Mutating a nanobody against a Cyclophyllidea fatty-acid binding protein

The target is a cytosolic fatty-acid binding proteins domain-containing protein from Cyclophyllidea, possibly just one domain of it.

Target sequence: MDGFLGTWKMVSSEGFDQVMIRLGVDYLTRKTGNAIKPVIKIERHPDLPDTFTLQTINTFRSTLVQFKLGEPFLETTVDGRKVKTVITLEKSEHGGSWILRQCQVGDKVADIERRLVGSNEMHVVRSQ

Starting nanobody (VHH), numbered sequentially along the chain: EVQLVESGGGLVQAGGSLRLSCVASGITSSLNYMAWYRQPPGNERDWVATIILEWTFYADSVKGRFTVSRDNAKNTLYLQMNSLEPEDTATYYCWDFRRDIWGQGTLVTVSS

Modelled complex:
Amino acid sequence: MDGFLGTWKMVSSEGFDQVMIRLGVDYLTRKTGNAIKPVIKIERHPDLPDTFTLQTINTFRSTLVQFKLGEPFLETTVDGRKVKTVITLEKSEHGGSWILRQCQVGDKVADIERRLVGSNEMHVVRSQ
Amino acid sequence: EVQLVESGGGLVQAGGSLRLSCVASGITSSLNYMAWYRQPPGNERDWVATIILEWTFYADSVKGRFTVSRDNAKNTLYLQMNSLEPEDTATYYCWDFRRDIWGQGTLVTVSS
Repeated sequence: MDGFLGTWKMVSSEGFDQVMIRLGVDYLTRKTGNAIKPVIKIERHPDLPDTFTLQTINTFRSTLVQFKLGEPFLETTVDGRKVKTVITLEKSEHGGSWILRQCQVGDKVADIERRLVGSNEMHVVRSQ
Repeated sequence: EVQLVESGGGLVQAGGSLRLSCVASGITSSLNYMAWYRQPPGNERDWVATIILEWTFYADSVKGRFTVSRDNAKNTLYLQMNSLEPEDTATYYCWDFRRDIWGQGTLVTVSS
């Protein structure tokens, strides 16, 4: 987790189109990506052991989740879905870089992979 | 088409041990993203342990007593339960959380 702590600019993202449609983001804004490239803050909880926070902040909304790696928790997603979520850290199969994975289990399973790019940037891929 | 089947539950005296198995059928994928839950009588399911690739995570109530492991050649997830206490009495379930597939459960009863 130490490598993921900090404030990250989401420089690329994939697979969020349906989420943005449910939030009312228009087609041109979705295709330019300006509304979907938030700042991501990942921090260690100051008081609770082995506990982290993941905050996603954009112009219209912010979300915050508190988690321990591998321990499932209930989450309400930014688009209002109630899901059971597991956040984990794993090594990439393609070259040994680390992936922060968020698996959201609701009516369907959504999988969010977060990879660090450079010193303060993050690539985010959502699949469902 | 994927099914998970738990087994190995039963009646055991306090201080005893049991090993639960969770066998995946109808699938060739490895069991890389798995968890154990338990449901005590009259209560909701509680998380017990998670195994992700080579990493394991445990609820505080079972740390040091329970060990999760996996044998991918047999498509089987294990939960070794030692130093069992009456509070461990529950139906135990395995969960493939990336596929959202649950087993049917196996009952463990720990008597004093």

All structures here are predictions, and each verdict on binding is computed from them rather than measured.

1. Q: The binder's Tyr33 in CDR1 hydrogen-bonds to and packs against target Glu90, while Trp55 in CDR2 rests on target Trp98. What do Y33L and W55Y do? A: The calculation strongly disfavors this candidate, so the starting design remains the parent. The binder shifts: Leu33 only grazes target Cys103, and Tyr55 meets target Glu90 and hydrogen-bonds to the Lys91 backbone. Leucine cannot replace the tyrosine's hydrogen bond, a plausible cost, though the two mutations are not separated.

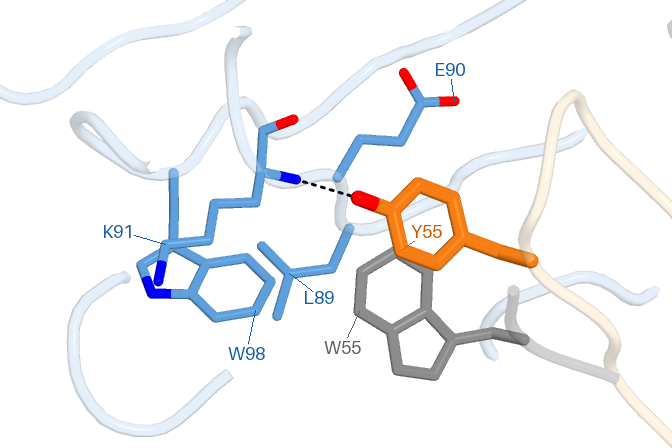
W55Y near target Leu89, Glu90, Lys91 and Trp98, with the old side chain gray, the new one orange and target residues blue. In every panel, a dashed line is a polar contact in that particular model; the text follows the consensus of the predictions, so the two can differ.

2. Q: Binder Tyr33 and CDR2's Leu53 both touch target Glu90. How does a candidate with Y33V and L53M fare? A: It ranks worse and is dropped. In an altered pose, Val33 lies against target Val105 and Met53 against target Val109. These hydrophobic pairings are chemically reasonable, but apparently do not repay the lost contacts with Glu90.

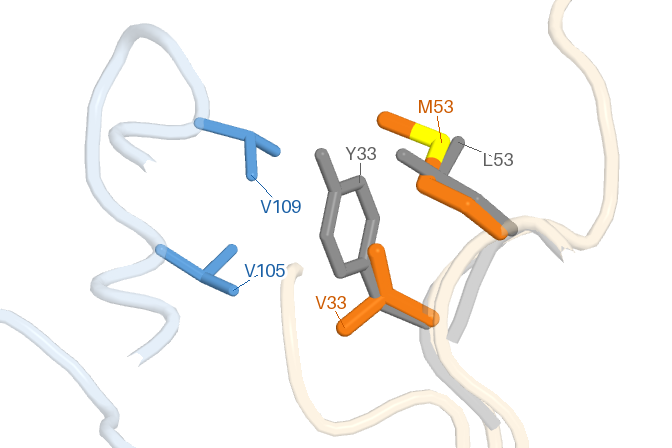
Y33V and L53M by target Val105 and Val109, with the old binder laid onto the new pose.

3. Q: What happens when W55F alone replaces the binder tryptophan that packs against target Trp98? A: Predicted affinity is higher, and this candidate becomes the parent. Phe55 merely brushes target Leu89, so the contacts do not explain the gain. A smaller ring may simply be easier to fit here.

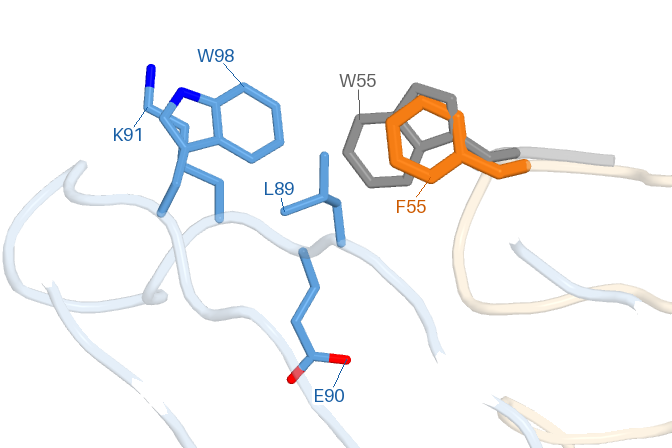
W55F beside target Leu89, Glu90, Lys91 and Trp98.

4. Q: The binder's Leu53 leans on target Glu90, and its CDR3 Asp100 on target Val105. What comes of L53K with D100A? A: The pair ranks far worse, leaving the parent unchanged. Lys53 forms a salt bridge with Glu90 but also approaches the like-charged target Arg101, and Ala100 hardly reaches Val105. Repulsion may offset the salt bridge, or the shortened side chain at 100 may account for the loss.

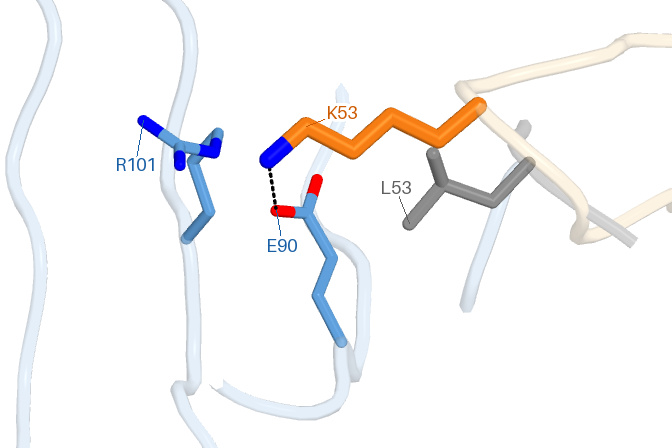
L53K with target Glu90 and Arg101.

5. Q: Suppose L53F changes the binder leucine on target Glu90, and F97R changes the CDR3 ring on target Val86 and Cys103. How does the calculation respond? A: It heavily disfavors the candidate, which is discarded. No reliable binding arrangement emerges. Putting a charged arginine on a nonpolar patch is probably costly, although the added bulk at 53 could contribute.

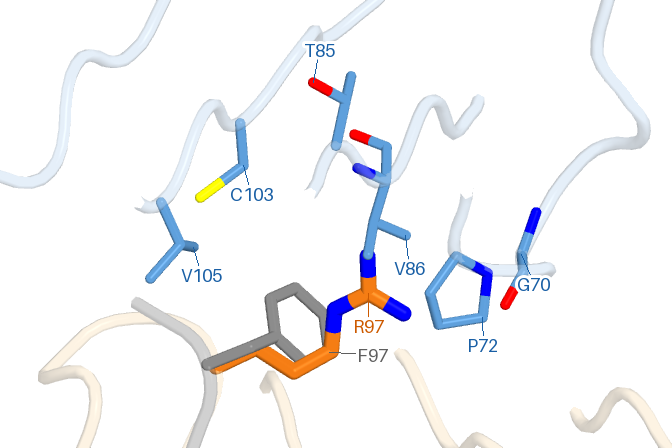
F97R laid onto the earlier pose, near target Gly70, Pro72, Val86, Cys103 and Val105.

6. Q: Binder Thr50 in CDR2 packs on target Gly70 and hydrogen-bonds to its backbone. Binder Arg98 in CDR3 forms a salt bridge with target Asp111, close to the positive Arg101. What about T50E and R98L? A: Predicted affinity is much lower, and the parent stays. The binder's placement is too uncertain to read contacts from. A longer, charged glutamate may fit poorly against the target's loop, and leucine cannot form the salt bridge.

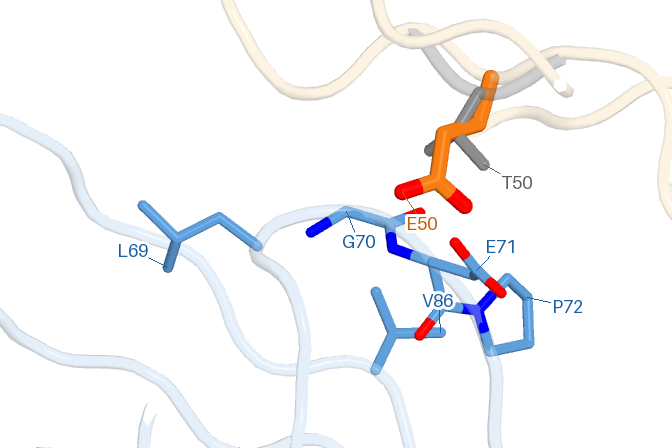
T50E laid onto the earlier pose, among target Leu69, Gly70, Glu71, Pro72 and Val86.

7. Q: With binder Phe55 just touching target Leu89 and Asp100 against target Val105, where do F55Y and D100N lead? A: The ranking is essentially unchanged, so neither is kept. Tyr55 packs against target Trp98, and Asn100 retains the Val105 contact. Both resemble the residues they replace in shape, and the result suggests that position 100 can do without a negative charge.

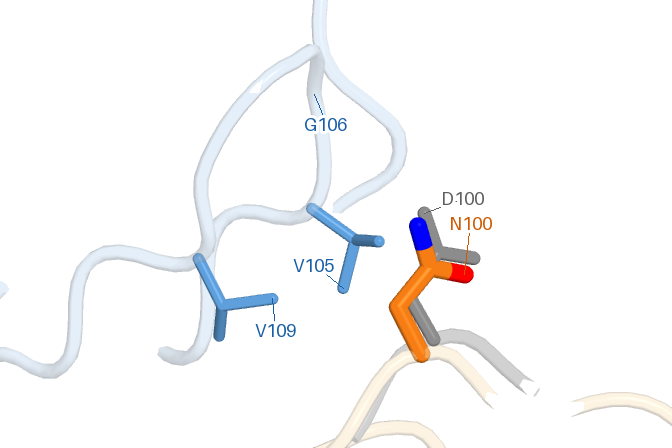
D100N next to target Val105, Gly106 and Val109.

8. Q: Binder Tyr33 hydrogen-bonds to target Glu90, and CDR2's Phe57 covers target Leu69 and Gly70. What is the effect of Y33R plus F57L? A: This candidate ranks much worse and is set aside. The prediction finds no dependable pose. Arginine could in principle pair with Glu90, but target Arg101 is nearby, and removing two aromatic rings may sacrifice too much packing.

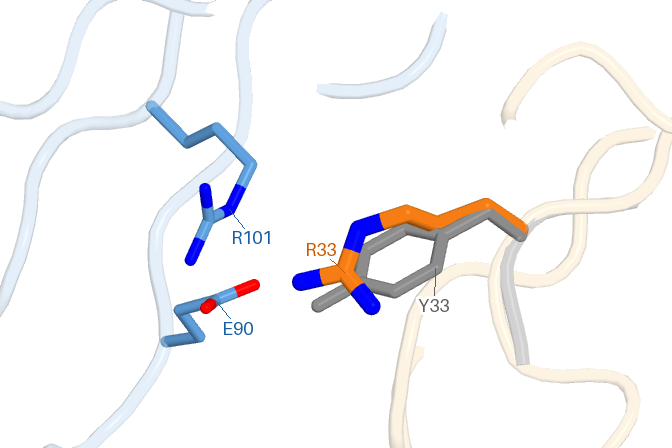
Y33R laid onto the earlier pose, with target Glu90 and Arg101.

9. Q: T50R replaces the binder threonine bonded to target Gly70, and F55L replaces the ring skimming target Leu89. How do they do together? A: They are strongly disfavored by the calculation and go no further. The modelled complex is again unreliable. Long side chains of either charge have now accompanied large losses at 50, hinting at limited room, though each came with another mutation.

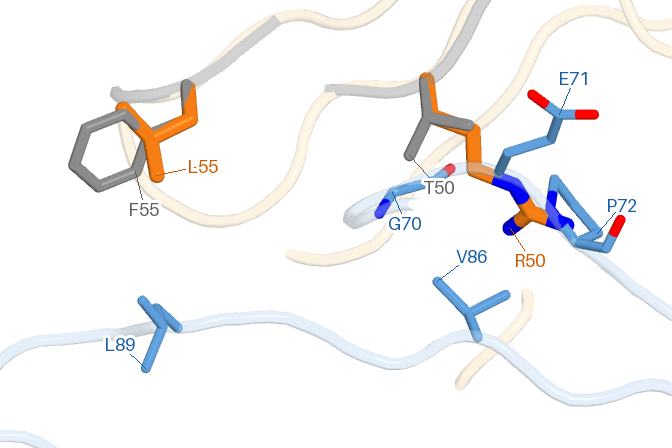
T50R and F55L laid onto the earlier pose, near target Gly70, Glu71, Pro72, Val86 and Leu89.

10. Q: What does D100A do on its own to the binder, whose Asp100 packs against target Val105? A: Predicted affinity is far lower, and the parent keeps its aspartate. The binder has no well-defined placement. This mutation could therefore explain candidate 4's loss by itself. Since asparagine is tolerated in candidate 7, side-chain size or polarity probably matters more than charge, perhaps by supporting the shape of CDR3.

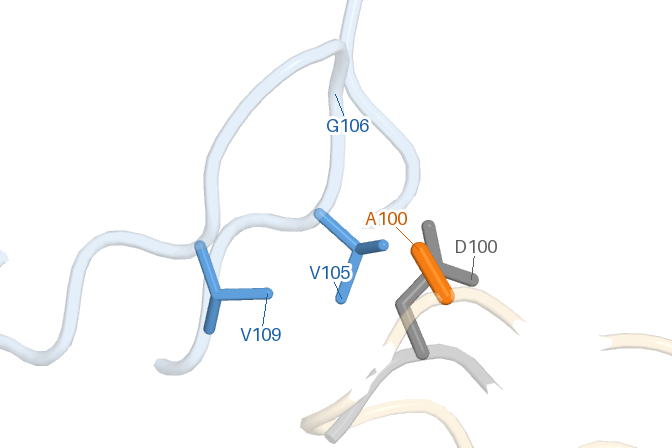
D100A by target Val105, Gly106 and Val109.

11. Q: The binder's CDR2 Ile52 sits on target Thr88, and its Phe97 on target Val86 and Cys103. What follows from I52Q and F97M? A: A far worse ranking follows, and both are dropped. No trustworthy pose is available to inspect. Glutamine brings polarity to a packing site, while methionine trades a rigid ring for a flexible chain; either might loosen the fit against the target's strands.

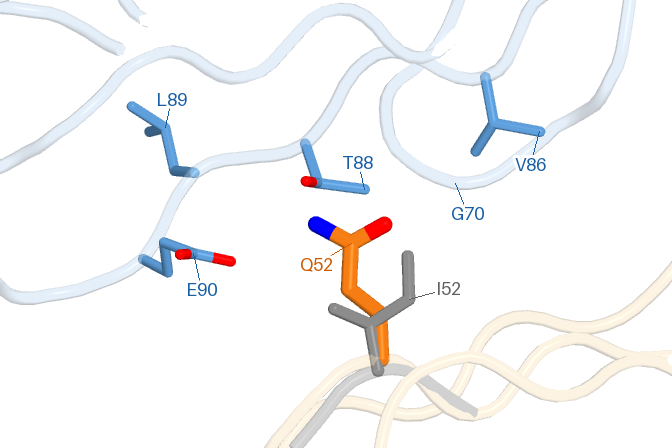
I52Q laid onto the earlier pose, near target Gly70, Val86, Thr88, Leu89 and Glu90.

12. Q: Binder Tyr33 and Arg98 make polar links to target Glu90 and Asp111, respectively. How do Y33W and R98L compare with the parent? A: The calculation disfavors them by a wide margin, so the parent stands. The binder repositions, with Trp33 on target Val105 and Val109 and Leu98 also on Val105. Both polar links are gone, and the new hydrophobic packing does not appear to compensate.

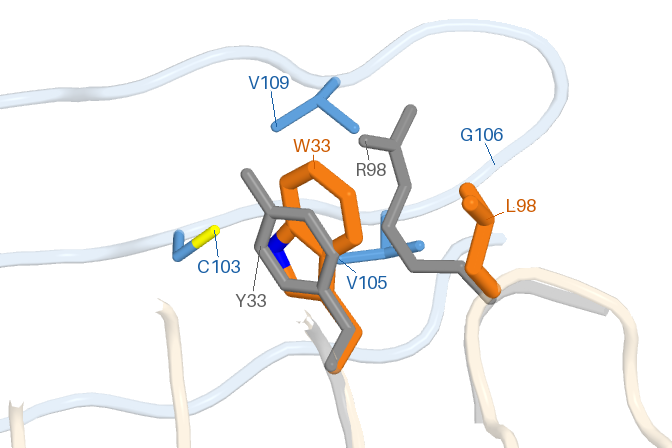
R98L and Y33W near target Cys103, Val105, Gly106 and Val109, with the old binder laid onto the new pose.

13. Q: What if I52L, at the binder residue touching target Thr88, accompanies R98L, at the one paired with target Asp111? A: Predicted affinity is about level, and the parent is retained. The pose moves, placing Leu52 on target Val86 and Cys103, and Leu98 on Val105. Binder Tyr33 trades its Glu90 hydrogen bond for contact with target Val105 and Val109. The salt bridge thus seems dispensable in this arrangement, which casts suspicion on T50E and Y33W in candidates 6 and 12.

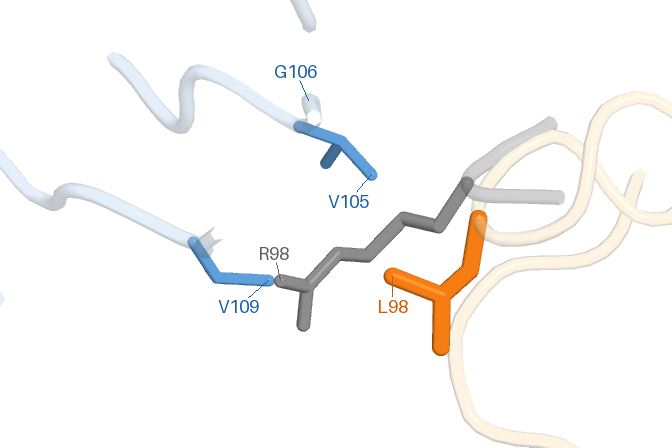
R98L near target Val105, Gly106 and Val109, with the old binder laid onto the new pose.

14. Q: Binder Leu53 contacts target Glu90, and Phe57 lies over target Leu69 and Gly70. What do L53S and F57Y bring? A: The calculation favors this candidate, making it the new parent. Ser53 has no lasting target contact, Tyr57 preserves the loop packing, and binder Tyr33 now also packs against target Arg101. A smaller residue at 53 may let Tyr33 settle in, but neither mutation can be credited alone.

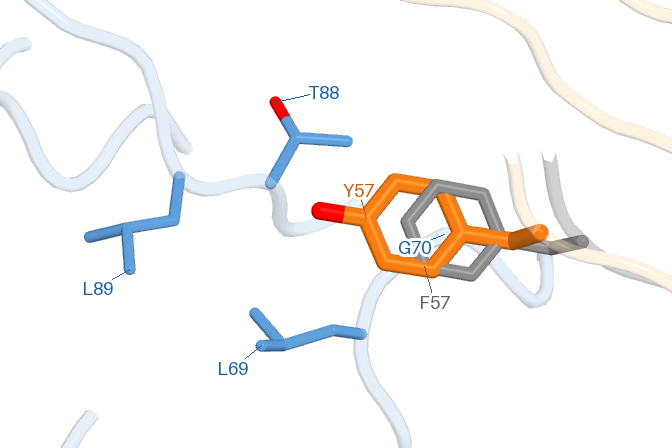
F57Y with target Leu69, Gly70, Thr88 and Leu89.

15. Q: The binder's CDR1 Thr28 makes no persistent target contact, while Ile52 packs against target Thr88. How are T28S and I52V judged? A: Together they rank better, and both are carried forward. Ser28 likewise has no stable contact, and Val52 still meets Thr88. The contacts offer no clear explanation, although valine keeps isoleucine's branched, nonpolar character with less bulk.

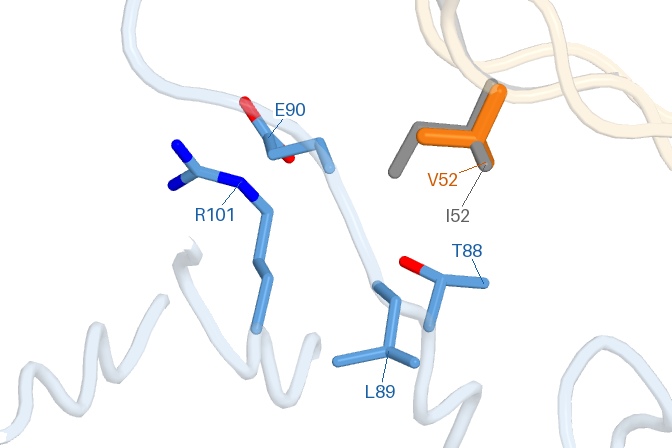
I52V near target Thr88, Leu89, Glu90 and Arg101.

16. Q: Binder Phe97 covers target Val86 and Cys103. Binder Arg98 touches Cys103 and pairs with Asp111, near target Arg101. What results from F97Y and R98K? A: The calculation shows no real preference, so the parent continues. Tyr97 covers the same patch, and Lys98 keeps both the salt bridge and the proximity to Arg101. Preserving the ring and the positive charge probably explains the similar ranking.

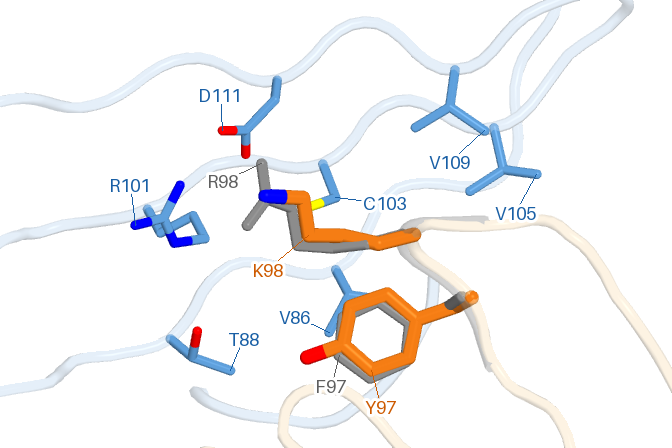
R98K and F97Y among target Val86, Thr88, Arg101, Cys103, Val105, Val109 and Asp111.

17. Q: The binder's Tyr57 now spans target Leu69, Gly70 and Thr88, and its CDR3 Trp95 spans target Lys84, Val86 and Val105. What happens with Y57Q and W95V? A: Predicted affinity is lower, and the mutations are not adopted. Gln57 keeps Gly70 and Thr88 but loses Leu69, and Val95 makes no consistent contact. As the pose shifts, binder Tyr33 loses its hydrogen bonds to target Glu90 and Arg101. The two large rings likely help hold the binder in position.

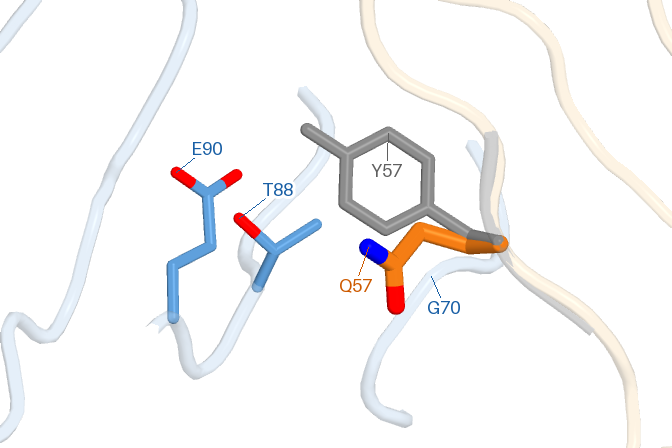
Y57Q by target Gly70, Thr88 and Glu90, with the old binder laid onto the new pose.

The best design overall is candidate 15, carrying T28S, I52V, L53S, W55F and F57Y. It ranks far better than the start, and its interface is predicted with confidence.

Final sequence: EVQLVESGGGLVQAGGSLRLSCVASGISSSLNYMAWYRQPPGNERDWVATIVSEFTYYADSVKGRFTVSRDNAKNTLYLQMNSLEPEDTATYYCWDFRRDIWGQGTLVTVSS

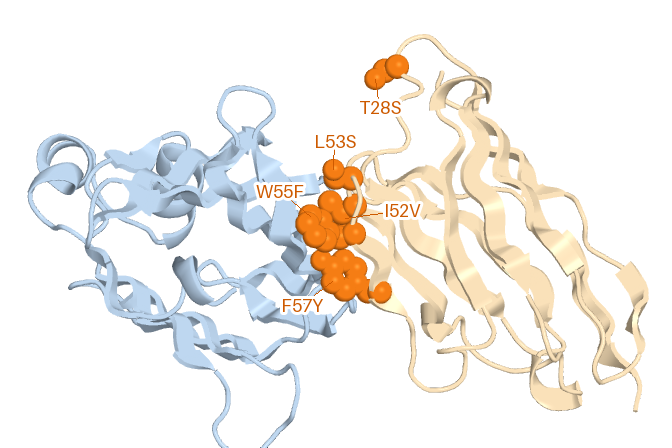
The whole final complex, with the target pale blue, the binder pale orange and side chains that differ from the start as orange spheres.

On this target, the predictions favor aromatic side chains spread over the strands and the adjoining loop. Binder Tyr33 hydrogen-bonds to and packs against target Glu90 and Arg101. Binder Trp95 and Phe97 cover target Lys84, Val86, Cys103 and Val105, with tyrosine apparently acceptable at 97. Phenylalanine is preferred to tryptophan at 55, where it meets target Glu90 and Trp98 in the final model. The target's loop from Leu69 to Pro72 is held by binder Tyr57, Thr50 and the framework residues Tyr37 and Trp47.

Between the rings, the calculation favors compact residues: Thr50 for the backbone hydrogen bond, Val52 against target Thr88, and Ser53. Arginine or lysine at binder position 98 can pair with target Asp111, and aspartate or asparagine suits position 100 beside Val105. The clearest thing to avoid is alanine at 100. On the weaker evidence of paired mutations, the predictions also disfavor replacing Tyr33, placing long charged side chains at 50, and removing the rings at 57, 95 or 97.